# Mutating a nanobody against a cupin barrel protein

The target was a Cupin 2 conserved barrel domain-containing protein from Chloroflexota.

Target sequence: MPKIEYSTRLAYPPTDTRRIDPVESSPDNYKVLLENEHVRMLEMIVPAGGSDNKHSHPDETVYFITGGKTSIVDENGDTMEAELPGGATKWHPAWTHQVTNTGDTEIRAFIVDSKK

Starting nanobody, numbered sequentially along the chain: DVQLVESGGGLVQAGGSLRVSCAASGRTDSIKHVGWFRQAPGKEREFVAAIYLDWEFKYYADSVKGRFTISRDSAKNTVYLQMNSLKPEDTAVYYCAADVNRERISGRDEEDYDYWGQGTQVTVSS

Structure prediction before any mutation:
Amino acid sequence: MPKIEYSTRLAYPPTDTRRIDPVESSPDNYKVLLENEHVRMLEMIVPAGGSDNKHSHPDETVYFITGGKTSIVDENGDTMEAELPGGATKWHPAWTHQVTNTGDTEIRAFIVDSKK
Amino acid sequence: DVQLVESGGGLVQAGGSLRVSCAASGRTDSIKHVGWFRQAPGKEREFVAAIYLDWEFKYYADSVKGRFTISRDSAKNTVYLQMNSLKPEDTAVYYCAADVNRERISGRDEEDYDYWGQGTQVTVSS
Repeated sequence: MPKIEYSTRLAYPPTDTRRIDPVESSPDNYKVLLENEHVRMLEMIVPAGGSDNKHSHPDETVYFITGGKTSIVDENGDTMEAELPGGATKWHPAWTHQVTNTGDTEIRAFIVDSKK
Repeated sequence: DVQLVESGGGLVQAGGSLRVSCAASGRTDSIKHVGWFRQAPGKEREFVAAIYLDWEFKYYADSVKGRFTISRDSAKNTVYLQMNSLKPEDTAVYYCAADVNRERISGRDEEDYDYWGQGTQVTVSS
């Protein structure tokens, strides 16, 4: 029964819980569109071949205005690749990561960060 | 529950290509991650690649990055591993595995996955 030990997977999100504000760490890539007691809405822009800096989101909803290819490094140092089109809408639980645009077009998205 | 069946294994020359498939059935709406693992004779089973279906995040072992591509069919319930530039050291039984209902796992550990296929043999001759 090699799968009984699941407790090591409870590292999400608690592997690194320090919060790094995207607007502070990556001011060239994130700007606030709206903020109230419930949500913070951001616009994300990552130029072709560009990168942001390591930053954190709470539970987030993302709408891609334009999509593209990315390489993402998470808080554990694990790398993942993604390619999503414009119009894609996704939800992700809280995490800390760094994004590189590995494509040849700009990636632009709206992000809604939940304040709960 | 989820059932996984691998197919597409076989014998191929070094430098060649092969695509293996992982067909899922049962409660497939619950699947969040699909991973590929492999086990060569006398070695421990090791991570090869994984996909988080909601975001199509794709994860690769360093030994296969640039040569292997994980993808899924938009018609659903099937995940592929395209293996190019095959080497004799890629010879192994390839297993697919699935995680259900979890939005985030590391994706690289066997313990991340609850359901496993029976495996398909890939043999790369020199």

All structures and outcomes here were predicted rather than measured, so real binding may differ.

## Y59W, E103W and Y113F

Y59W, E103W and Y113F left the modelled interaction essentially unchanged, so the starting design stayed as the baseline. In CDR2, W59 lay against target M80, as the tyrosine had. In CDR3, E103 had touched target W91 and P93, whereas W103 kept only P93 in a shifted pose. Position 113 made no steady contact either way.

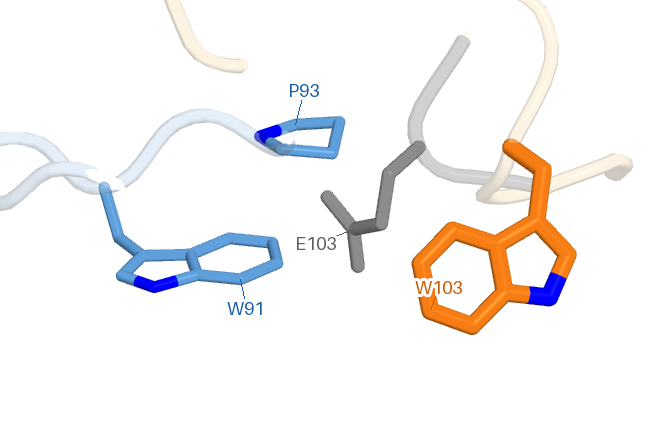
E103W beside target W91 and P93, with the old side chain gray, the new one orange and target residues blue. Here and below, any dashes link polar atoms that lie close in one sampled model; the text goes by what most predictions agree on, which may be fewer bonds.

## Y52R and E110Q

With Y52R and E110Q, the modelled interaction got stronger, and both were carried forward. Y52 in CDR2 had only grazed target W91 and H92, while the longer, flexible arginine hydrogen-bonded to H92. Position 110 in CDR3 made no lasting contact, so Y52R seemed the likelier contributor, though it was not tested alone. The pose also moved, taking binder E103 off target W91 and P93.

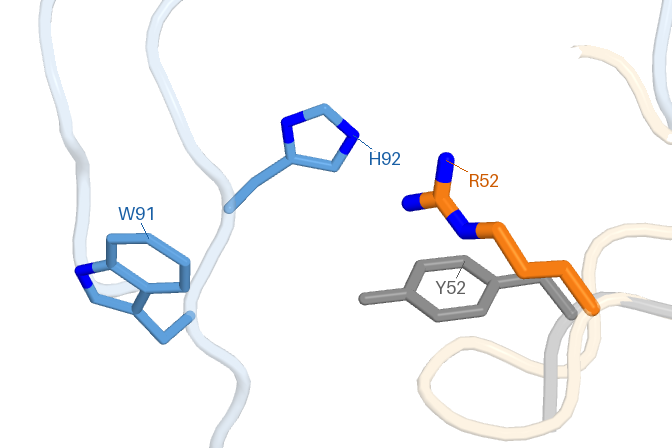
Y52R with target W91 and H92.

## F57I, S106H and R108Q

F57I, S106H and R108Q made the modelled interaction much weaker and were dropped. F57 in CDR2 had nestled among target I72, M80, A82 and W95, but the smaller isoleucine reached only M80. In CDR3, Q108 lost the arginine's salt bridge to target D78 and its hydrogen bond to the T79 backbone, while H106 merely brushed target D74 and D78. Both the hydrophobic and the polar losses could have mattered.

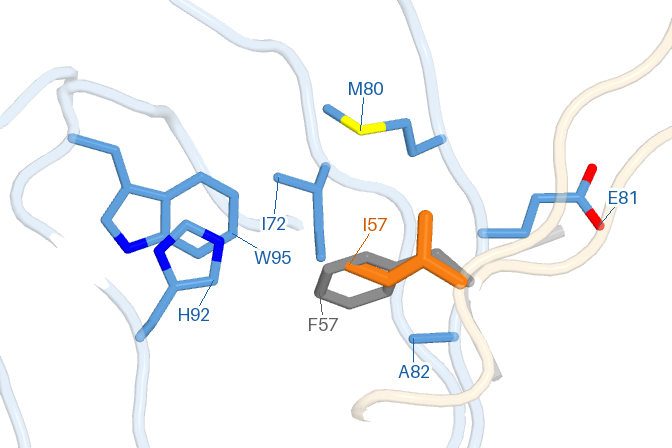
F57I with target I72, M80, E81, A82, H92 and W95.

## F57H, K58H and R104S

After F57H, K58H and R104S, the modelled interaction was far weaker, and the baseline stood. This mutant could not be placed reliably on the target. In the baseline, binder K58 had formed a backbone-to-backbone hydrogen bond with target E81, and R104 in CDR3 had no steady partner. That made the more polar histidine at 57, facing a hydrophobic patch, a plausible cause.

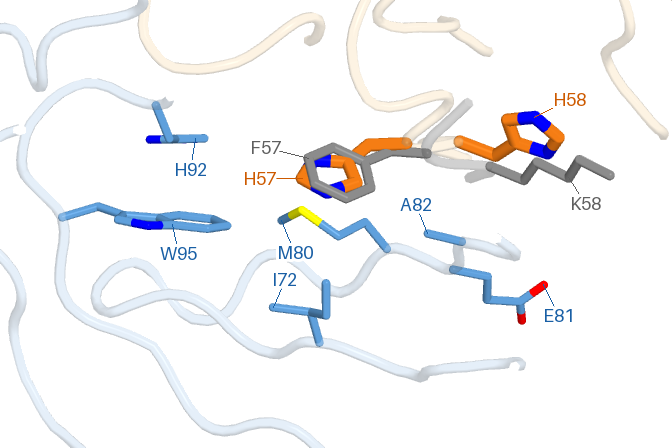
F57H and K58H with target I72, M80, E81, A82, H92 and W95.

## R52Y, D54Q and W55Y

The CDR2 mutations R52Y, D54Q and W55Y weakened the modelled interaction sharply and were discarded. No dependable pose emerged. Binder W55 had rested against target V62, F64, L84, K90, W91 and H92 and hydrogen-bonded to the W91 backbone, a site that tyrosine's single ring may underfill. However, R52's bond to target H92 and D54's backbone bond to target K90 were also at stake.

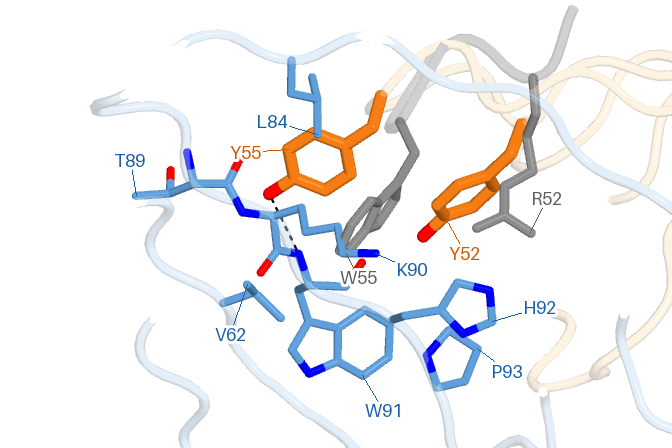
W55Y and R52Y with target V62, L84, K90, W91 and H92.

## W55P, F57I and Y59V

Combining W55P, F57I and Y59V gave a much weaker modelled interaction, and none was kept. The binding position was uncertain. These mutations removed the CDR2 rings that had covered the target's hydrophobic surface, including Y59 on target M80. Proline also restricts the backbone and might have distorted the loop.

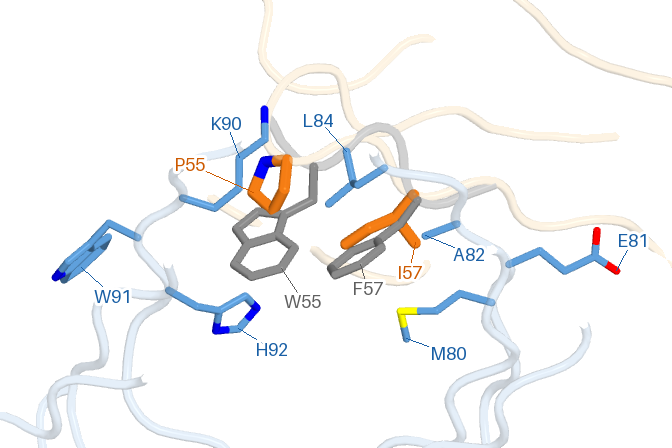
W55P and F57I, laid onto the baseline pose, with target M80, A82, L84, K90, W91 and H92.

## F57A and Y59F

The F57A and Y59F mutant had a far weaker modelled interaction and was set aside. F59 still met target M80, but A57 kept only M80 from the phenylalanine's patch, pointing to that missing ring as the larger problem. As the pose shifted, binder W55 lost target V62. Binder I105 settled against target D74, M80 and W95, evidently without making up the difference.

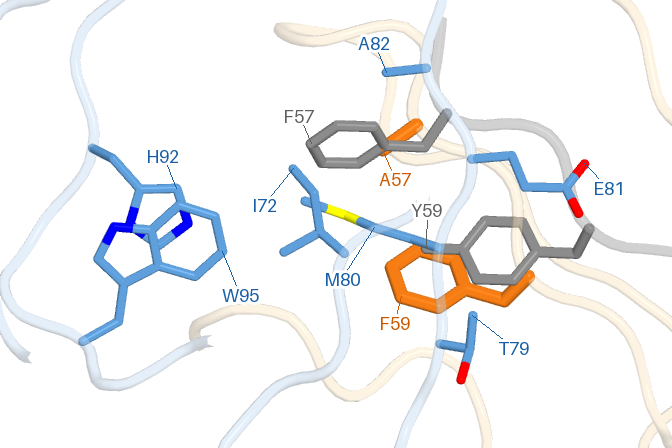
F57A and Y59F with target I72, T79, M80, A82 and W95.

## W55Y, F57A and E103Q

With W55Y, F57A and E103Q, the modelled interaction became much weaker, leaving the baseline in place. There was no trustworthy pose to inspect. Since binder E103 had no steady contact in the baseline, shrinking both CDR2 aromatics was the more likely explanation.

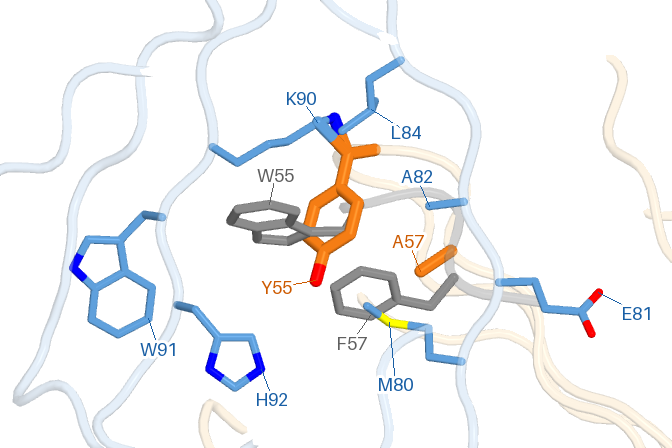
W55Y and F57A with target M80, A82, L84, K90, W91 and H92.

## K32N, F57Y and K58L

K32N, F57Y and K58L greatly weakened the modelled interaction and were not retained. The contacts did not explain it. Although the pose moved, Y57 touched the same target residues as F57, L58 kept the backbone bond to target E81, and position 32 in CDR1 had no steady contact. Burying tyrosine's hydroxyl in a hydrophobic patch may have been costly, but an indirect effect of K32N was also possible.

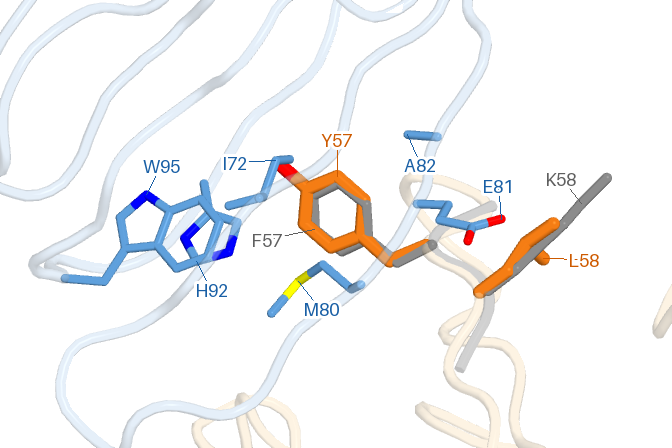
F57Y and K58L with target I72, M80, E81, A82, H92 and W95.

## K58L, R108V and D109R

K58L, R108V and D109R strengthened the modelled interaction, and this mutant became the baseline. The salt bridge to target D78 passed from binder position 108 to R109, with V108 only skimming that aspartate. Removing D109's negative charge near an acidic partner may also have helped. Elsewhere in CDR3, I105 gained packing against target H92 and W95, and S106 against target D78. L58 preserved the main-chain bond to target E81, which needs no lysine.

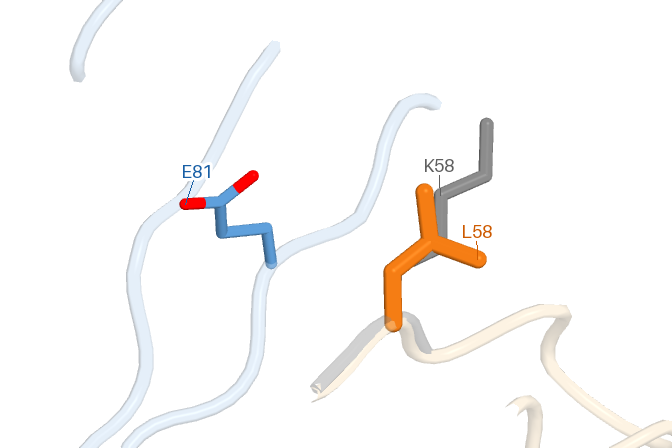
K58L with target E81.

## H33Y, F57I and R109Y

Introducing H33Y, F57I and R109Y left the modelled interaction far weaker, so all were dropped. The nanobody had no reliable placement. It had given up both the F57 ring and the charge that paired with target D78, and either loss could have been responsible. H33 in CDR1 had made no steady contact.

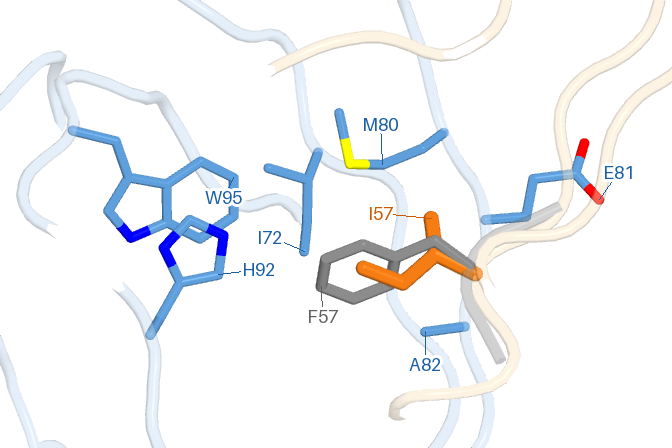
F57I, laid onto the baseline pose, with target I72, M80, E81, A82, H92 and W95.

## E56G and E103Y

E56G and E103Y made no appreciable difference to the modelled interaction, and the baseline was retained. Position 56 in CDR2 only grazed target E81 and A82, with or without a side chain. Y103 turned a glancing contact with target P93 into real packing, as aromatic rings often do with proline, but the pair brought no net gain.

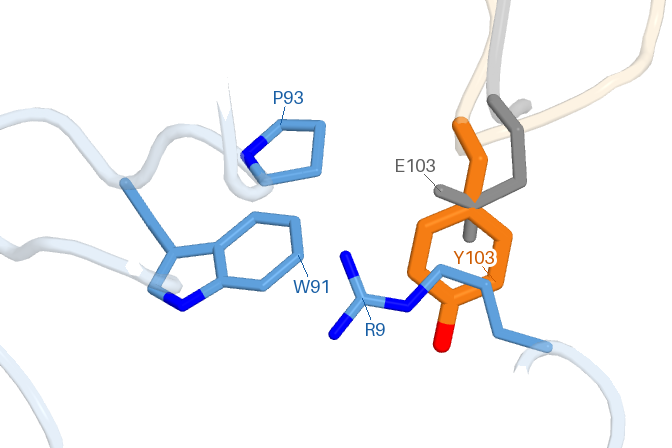
E103Y with target R9, W91 and P93.

## L58S and V108H

Under L58S and V108H, the modelled interaction got much weaker, and neither was kept. Locally little changed: S58 held the backbone bond to target E81, and H108 still just brushed target D78. However, binder I105 came away from target H92 and W95, and S106 lost its packing on D78. The more polar replacements may therefore have acted by altering how CDR3 sat.

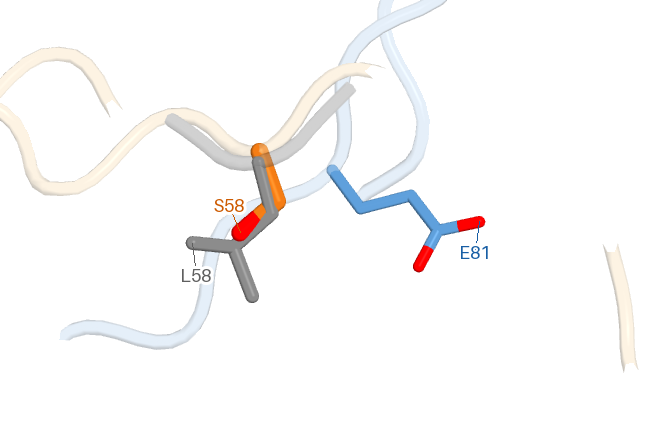
L58S with target E81.

## L58F, I105L and R109Y

L58F, I105L and R109Y produced a weaker modelled interaction, so the baseline held. In a shifted pose, L105 only skimmed target Y12 and H92, where isoleucine had sat against H92 and W95, suggesting that side-chain branching mattered. Y109 exchanged the salt bridge for a hydrogen bond to target D78 and packing on R9 and D78. F58 added packing on target E81 and binder E111 paired with target R9, but these gains apparently fell short.

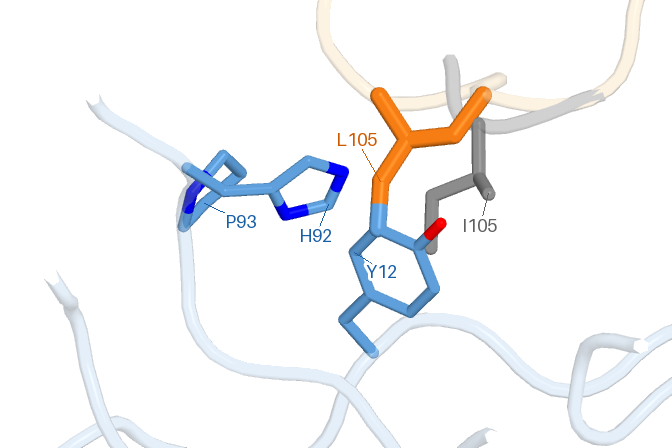
I105L, with the old binder laid onto the new pose, beside target Y12, H92 and P93.

## R52Y, E56R and Y59Q

The R52Y, E56R and Y59Q mutant showed a much weaker modelled interaction and was rejected. Without a dependable pose, the cause stayed open. Candidates included losing R52's hydrogen bond to target H92, removing the Y59 ring from target M80, and reversing the charge at binder position 56.

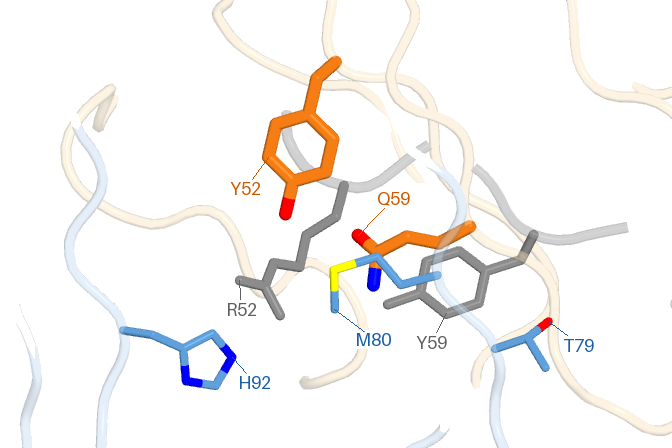
Y59Q and R52Y with target T79, M80 and H92.

## K32I, E56G and E103Y

With K32I, E56G and E103Y, the modelled interaction grew stronger, and all were kept. Y103 now lay against target A11 and Y12, and binder I105 added target P93. Meanwhile, binder R52 lost its bond to target H92, and binder Y60 its packing on target E81. E56G and E103Y had been neutral on this same baseline, so K32I made the difference in their company. Because I32 had no steady target contact, its effect was presumably indirect, perhaps through loop positioning.

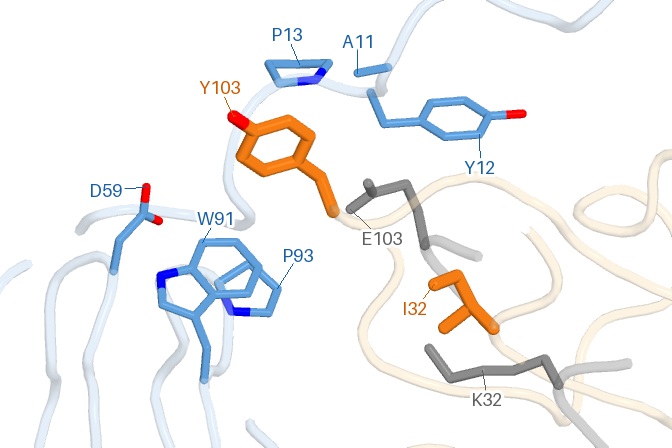
E103Y and K32I with target A11, Y12, P13, D59, W91 and P93.

## The final design and what the predictions favored

That last mutant was the best overall, with a far stronger modelled interaction than the start and a confidently predicted interface. It carried K32I, Y52R, E56G, K58L, E103Y, R108V, D109R and E110Q.

Final sequence: DVQLVESGGGLVQAGGSLRVSCAASGRTDSIIHVGWFRQAPGKEREFVAAIRLDWGFLYYADSVKGRFTISRDSAKNTVYLQMNSLKPEDTAVYYCAADVNRYRISGVRQEDYDYWGQGTQVTVSS

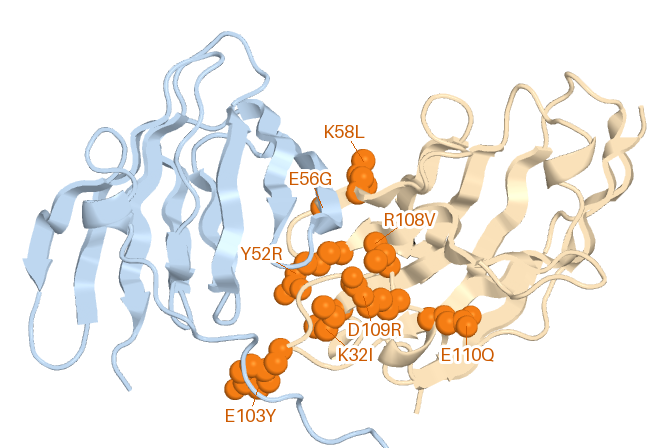
The final complex, with the target pale blue, the binder pale orange and side chains differing from the start as orange spheres.

The predictions favored an aromatic core in CDR2: tryptophan at 55 against the target surface around V62, F64 and L84, and phenylalanine at 57 against I72, M80, A82, H92 and W95. Beside these, the best design kept a ring at 59 on target M80 and a leucine at 58 whose backbone bonded to target E81.

In CDR3, they favored isoleucine at 105 on target H92, P93 and W95, and an arginine within reach of target D78. Tyrosine at 103 was part of a gain only alongside I32. Arginine at 52 also arrived with a gain, although its hydrogen bond did not persist.

The predictions argued most against replacing W55 or F57, even with another aromatic. Every such mutant had a much weaker modelled interaction, though each carried other mutations too. They also disfavored combinations that left target D78 without a positive partner or loosened the packing of binder I105.